# Fitting a minibinder to a DUF6265 domain

How can a small protein grip a surface that is both acidic and aromatic? The target, a DUF6265 domain-containing protein from Parvularcula marina, presents aspartates and glutamates beside exposed rings. Burying those rings can be favorable, but covering a neighboring carboxylate without giving it a polar partner carries a cost.

Target sequence: MGAGAMLMSSAFAQNKSTEWSLDELAWLEGCWEGPAFDGFAKECWVTGPGGHMTGLLQLEEEGKIVFTEIFHLADFEEGPSLRVKHFNADMTSWEEKDGFHAFKLQRTEPGLGVFSGLTLRLEEDGRQTIELVLTNNEGERWTEAIVYERVSGPAK

Starting binder, 81 residues: MRLTLAELWAELRRLAEQGEPVTITVDVDDPDAPEDERITRARATVWKSPRTGRQQAFVFLYRPDGPPVFVTLSGLADLDR

Structure prediction before any mutation:
């Protein structure tokens, strides 16, 4: 009676499957910048407990803040997602008081996060590519690419 | 105030001409949509780029059930209905 049959218990294997790991998005930490939406964006992320990451985006045009964003990337009760709220420079939020926009996390790989309507990719040269699926009022969809360079991070 | 979707788009173009970001919330009449997908409210932010003159809009369209639909409009004049 071979020991190999006991090593193939499918009950243990079924509990190990995952399509994602927040640790594979840890490379977001630090600051990034680049052109976006006819303006210039600066975006910074910090790592928190349990792989929960938080971030801030500032979009500027002609020396004025157009809007800011606050991000939470975490494994929420409903599942893993990137949640965002947007604010005008006077702190008027785009979303309702209790609302947010969310991109559900579908899978990760080293240097890659695939969300519903959003892909975050770390390029081999150290830049970040963001691919955002947009939808107009006629239901037409297209992808915008935003390319960031890393601006600052802690000295090694 | 209650707007059809077509009236919403026209109002957003009008507001965007002010240049600075403006956020509004309005009730919406969407009589041609199936009841379970009917838009009842919108919250939108619009502005005009001082550099390019391009009007931008970010719009949340609310249904009775489910998450809002997020619509992004670049160059509002190009989206005549």
């Amino acid at each position: 009676m071979g020991a190999g049959a006991m090593l193939m218990s499918s009950a243990f294997a079924q509990n190990k499957s995952t399509e994602w790991s927040l640790d594979e998005l840890a490379w977001l930490e630090g600051c990034w910048e680049g052109p976006a939406f006819d303006g210039f964006a600066k975006e910074c992320w910090v790592t928190g407990p349990g792989g929960h990451m938080t971030g801030l985006l500032q979009l500027e045009e002609e020396g004025k803040i157009v809007f800011t964003e606050i991000f939470h990337l975490a494994d929420f009760e409903e599942g893993p997602s990137l949640r965002v709220k947007h604010f005008n420079a006077d702190m008027t939020s785009w979303e309702e008081k209790d609302g947010f926009h969310a991109f559900k996390l579908q899978r990760t790989e080293p240097g890659l996060g695939v969300f519903s309507g959003l892909t975050l990719r770390l390029e081999e040269d150290g830049r970040q590519t963001i691919e955002l699926v947009l939808t107009n009022n006629e239901g037409e969809r297209w992808t915008e690419a935003i390319v960031y360079e890393r601006v600052s991070g802690p000295a090694k | 105030m209650r707007l059809t979707l077509a009236e919403l788009w026209a109002e957003l173009r009008r507001l965007a001409e002010q240049g600075e970001p403006v956020t509004i919330t309005v009730d919406v009449d969407d009589p041609d949509a199936p009841e379970d997908e009917r838009i009842t409210r919108a919250r939108a932010t619009v502005w005009k780029s001082p550099r390019t003159g391009r009007q931008q809009a970010f719009v949340f369209l609310y249904r009775p059930d489910g998450p809002p639909v997020f619509v992004t409009l670049s160059g509002l004049a190009d989206l005549d209905r």

All structures and binding effects described here were computed, not measured.

The starting binder met the target mainly through its strands. Its W47, F58 and F60 lay against target W94, while its R41 and R54 formed salt bridges with target E96 and D38. Each new design was built from and compared with the best so far, called the working design.

## R41F/R43Q/Q56I

With R41F/R43Q/Q56I, predicted affinity fell. Binder R41 had paired with target E96, R43 had hydrogen-bonded to the backbone of target S93 and W94, and Q56 had grazed target D38. The variant could not be placed reliably. Removing positive charge beside an acidic loop was a plausible cause.

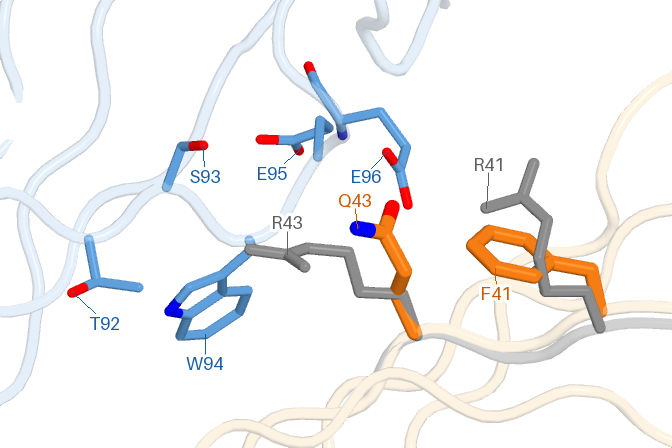
R43Q and R41F near target S93, W94 and E96, with the variant laid onto the earlier pose, old side chains in gray, new ones in orange and target residues in blue. Each close-up shows one of several predicted models, with close polar atoms joined by dashes; a bond that most other predictions lack is treated as absent in the text.

## R43V/L79P/R81L

R43V/L79P/R81L ranked far worse and gave no dependable binding geometry. Binder L79 and R81 had only brushed target N137. Suspicion therefore fell on valine at 43, whose side chain cannot donate hydrogen bonds, although the replacements were not tested separately.

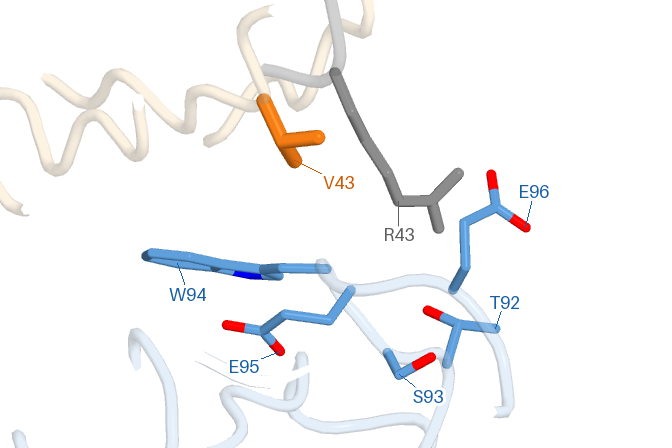
R43V beside target S93, W94 and E96.

## T45H/R54K/V71H

T45H/R54K/V71H was a much poorer predicted binder. Binder T45 had rested on target W94, V71 on target N136 and N137, and R54 had paired with target D38. Histidines may have crowded positions suited to small side chains, but the complex was too uncertain to tell.

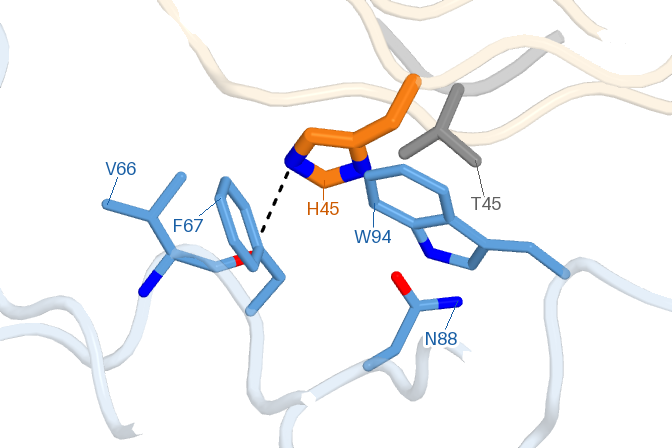
T45H among target V66, F67, N88 and W94.

## Q56Y

Q56Y outperformed the starting binder in silico by a wide margin. Where glutamine had hardly reached target D38, tyrosine hydrogen-bonded to it and packed against target F37. A ring carrying a hydroxyl apparently suited this pairing of an aromatic and an acidic residue. Although binder R51 and F60 lost their packing against target E62 and H101, respectively, this became the working design.

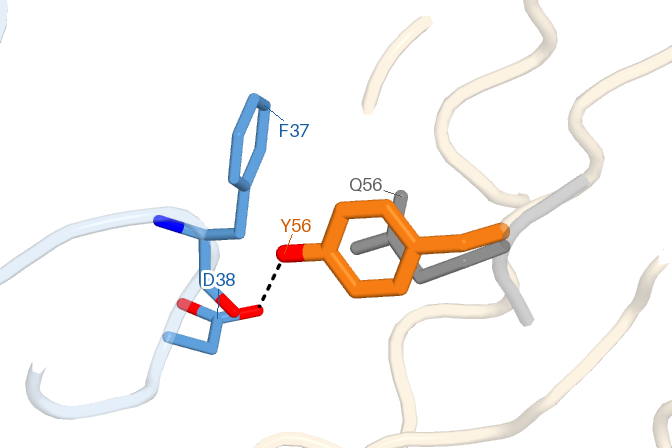
Q56Y next to target F37 and D38.

## R43T/F60W/R81H

Predicted binding was far weaker with R43T/F60W/R81H, and the binder shifted on the target. Threonine at 43 lost the bonds to the backbone of target S93 and W94. Tryptophan at 60 left target W94 and E95 for H86 and H101, hydrogen-bonding to the latter, and histidine at 81 gave up arginine's contact with target W142. The new contacts seemingly could not repay the looser hold around target W94.

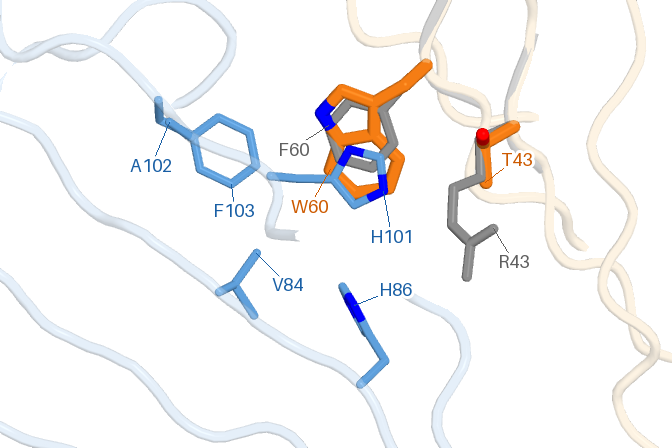
F60W and R43T with target H86, H101 and F103, the old binder laid onto the new pose.

## P50R/T72R/L73V

Predicted affinity rose with P50R/T72R/L73V. In the binder's fourth strand, arginine at 72 kept threonine's packing on target L134 and its backbone pairing with T135. It also reached target F103 and hydrogen-bonded to the backbone of G117 and V133. Valine at 73 lay against target T135 and N136, where leucine had touched N136 and N137.

Replacing the loop proline at 50 allowed a backbone hydrogen bond to target E61, though it put a positive charge near target K64. The share owed to each replacement was unresolved, and all three entered the working design.

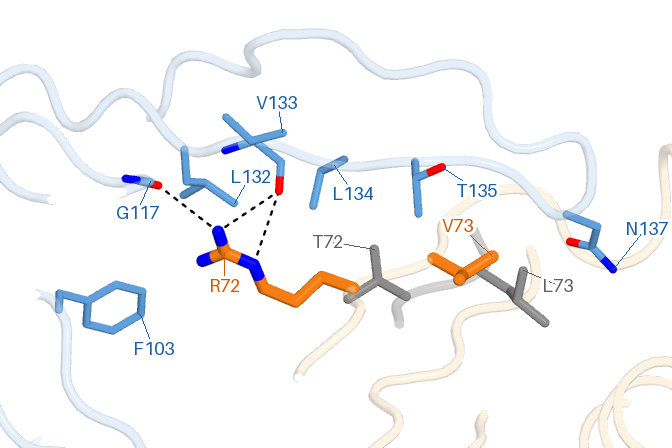
T72R and L73V along target F103, G117, V133, L134 and T135.

## Y56Q/R72S/G75R

Y56Q/R72S/G75R underperformed heavily in silico and had no trustworthy pose. It removed the tyrosine that engaged target F37 and D38, shortened the side chain that reached target F103, and enlarged a glycine near target N137. Given the earlier result at 56, losing tyrosine probably contributed.

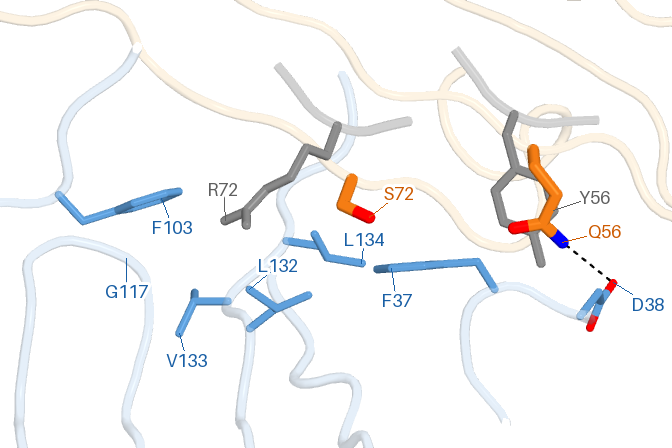
R72S and Y56Q with target F37, D38, F103 and L134.

## P64R

P64R ranked worse, though neither residue at this binder loop position touched the target steadily. Elsewhere, binder R50 gained a salt bridge with target E62, while binder R72 and S74 lost hydrogen bonds to the backbone of target G117 and T135. Proline may have helped shape the loop, but direct contacts offered no explanation.

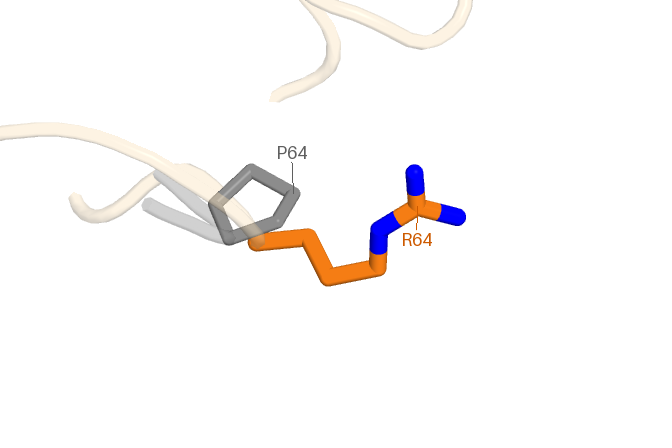
P64R, with no target residue close enough to be drawn.

## E20R/R51K/L79V

The E20R/R51K/L79V design was a poorer predicted binder. Reversing the charge at 20 erased a salt bridge with target K64. Lysine at 51 retained the backbone bond to target E61 but traded a salt bridge with D38 for a bond to that residue's backbone. Valine at 79 kept contact with target N137 and lost E138. The missing charge pairs were the likeliest cost.

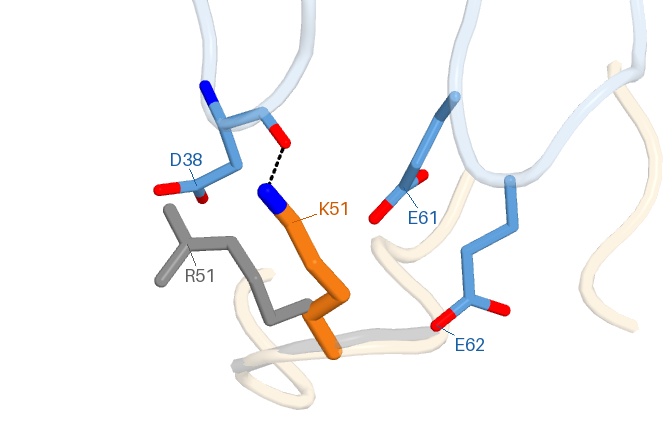
R51K near target D38, E61 and E62.

## R43M

R43M alone made predicted affinity fall sharply. Methionine packed against target W94, E95 and H101 but could not reproduce arginine's hydrogen bonds to the backbone of S93 and W94. Binder W47 and F60 also lost contact with target W94. This suggested that arginine anchored the target loop in a way nonpolar packing could not.

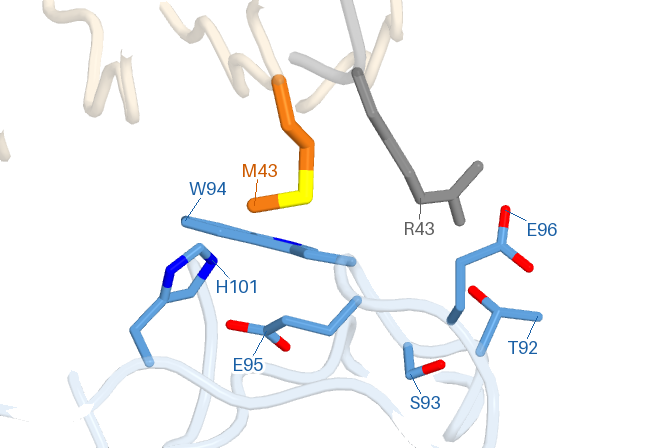
R43M facing target S93, W94, E95 and H101.

## R54K/F60L/F70W

For R54K/F60L/F70W, predicted binding was weaker. Lysine at 54 only skimmed target D38, with which arginine had formed a salt bridge. Leucine at 60 kept target E95 but lost W94 and H101. Tryptophan at 70 added target F103 to its contacts with H86 and H101, apparently too little to compensate. Keeping a residue's charge or hydrophobicity had not preserved its contacts.

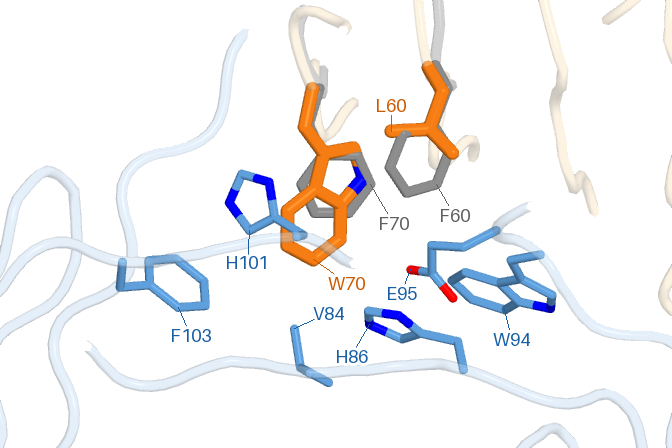
F70W and F60L against target H86, W94, E95, H101 and F103.

## R72L

R72L underperformed the working design in silico. Leucine packed on target L132 and L134 and preserved the backbone pairing with T135, but lost contact with F103 and the hydrogen bonds to G117 and V133. This single replacement suggested that arginine's reach and polar tip mattered even among hydrophobic neighbors.

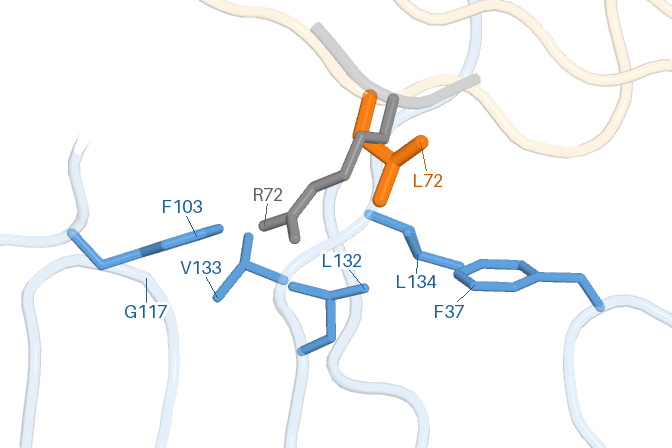
R72L amid target F103, G117, L132, V133 and L134.

## T23Q/S49H/T52R

T23Q/S49H/T52R ranked much worse, and its placement was unreliable. Binder T23, S49 and T52 had hydrogen-bonded to target N88, E61 and D38, respectively. All three replacements remained polar but were larger, so crowding or misplaced bonding groups may have been responsible.

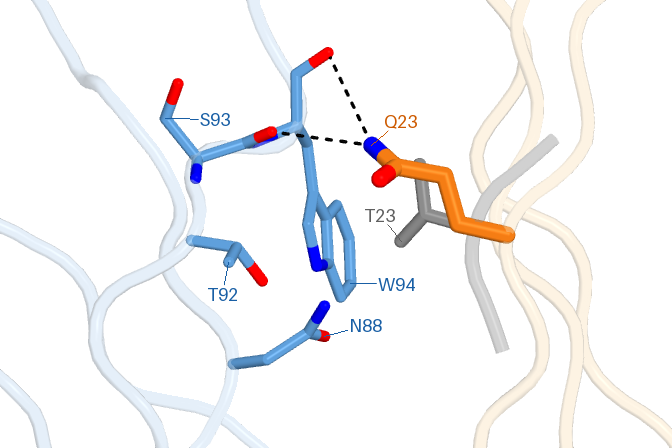
T23Q near target N88 and T92.

## R43L

With R43L, predicted binding was again much weaker. Leucine lay against target W94 and E95 without bonding to the backbone of S93 and W94. Binder T23 and T45 also lost hydrogen bonds to target N88 and W94. Together with methionine, this supported a need for arginine's long, hydrogen-bonding side chain.

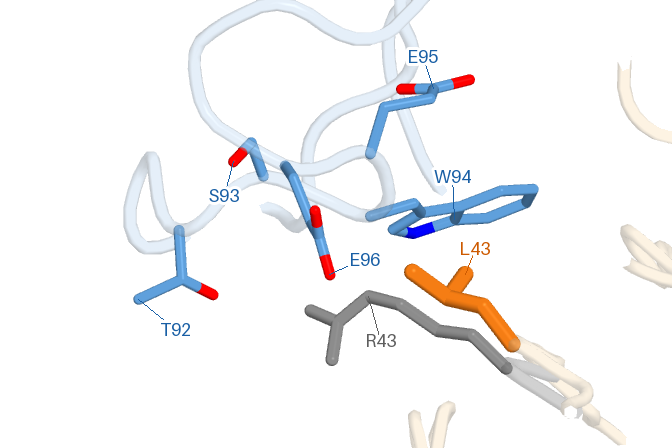
R43L alongside target S93, W94 and E95.

## E20D/T45S/Y56F

Predicted affinity fell for E20D/T45S/Y56F. Aspartate at 20 kept the salt bridge with target K64, and serine at 45 still packed on and hydrogen-bonded to target W94. Phenylalanine at 56 stayed against target F37 and D38 but lacked the hydroxyl that had bonded to D38. That was the clearest chemical loss, though it was not isolated.

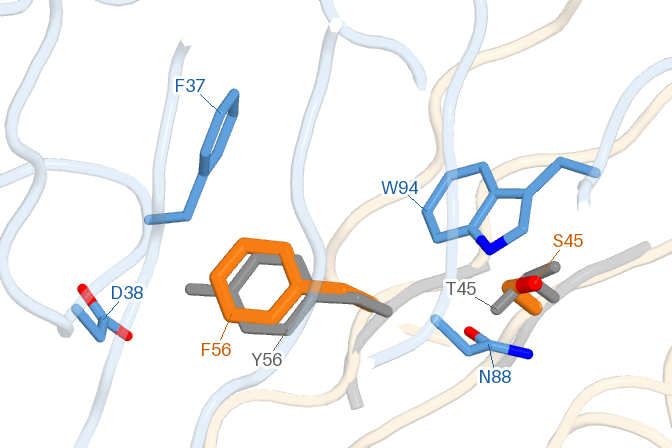
Y56F and T45S with target F37, D38 and W94.

## D27P/K48R/F60Y

D27P/K48R/F60Y was a better predicted binder and became the working design. Binder positions 27 and 48 made no lasting target contact before or after. Tyrosine at 60 retained phenylalanine's packing on target W94, E95 and H101 and added a hydrogen bond to E95. That bond plausibly helped, though the other replacements could have acted through the fold. The gain came despite binder W47 leaving target W94 and binder R72 losing its bond to target G117.

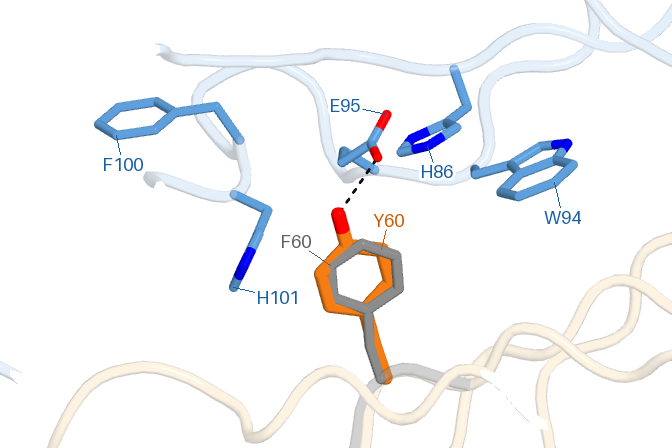
F60Y beside target W94, E95 and H101.

## What the predictions favor

The best design overall carried D27P/K48R/P50R/Q56Y/F60Y/T72R/L73V. It ranked far better than the starting binder, and its interface was modelled with confidence.

Final sequence: MRLTLAELWAELRRLAEQGEPVTITVPVDDPDAPEDERITRARATVWRSRRTGRQYAFVYLYRPDGPPVFVRVSGLADLDR

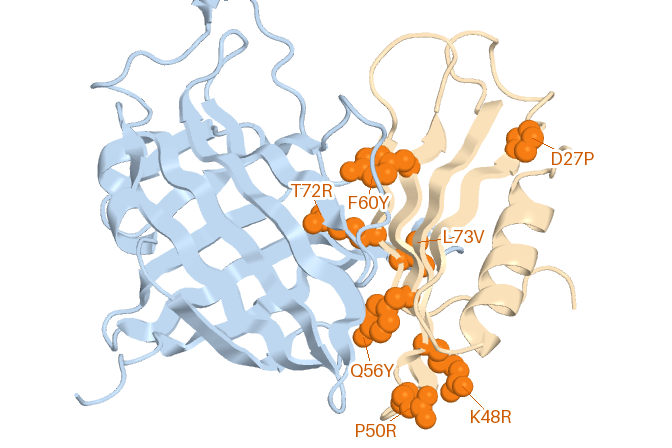
The final complex, with the target in pale blue, the binder in pale orange and side chains that differ from the start as orange spheres.

The predictions favored tyrosine where a target ring adjoined a carboxylate: binder Y56 at target F37 and D38 and, less certainly, binder Y60 at target W94 and E95. They favored arginine where a long side chain could reach the target's backbone: binder R43 at S93 and W94, and binder R72 at V133, beside the backbone pairing with T135.

Around these positions, the favored binder kept aromatic packing through its W47, F58 and F70, and small hydroxyl-bearing residues at 23, 45, 49 and 52. Its R41, R50, R51 and R54 met target acids, and its E20 met target K64.

The clearest changes to avoid were nonpolar side chains at binder 43, leucine at 72 and arginine in place of the loop proline at 64. Grouped replacements also argued, more tentatively, against enlarging the small polar residues, swapping the D38-facing arginines for lysine, or removing the hydroxyl at 56.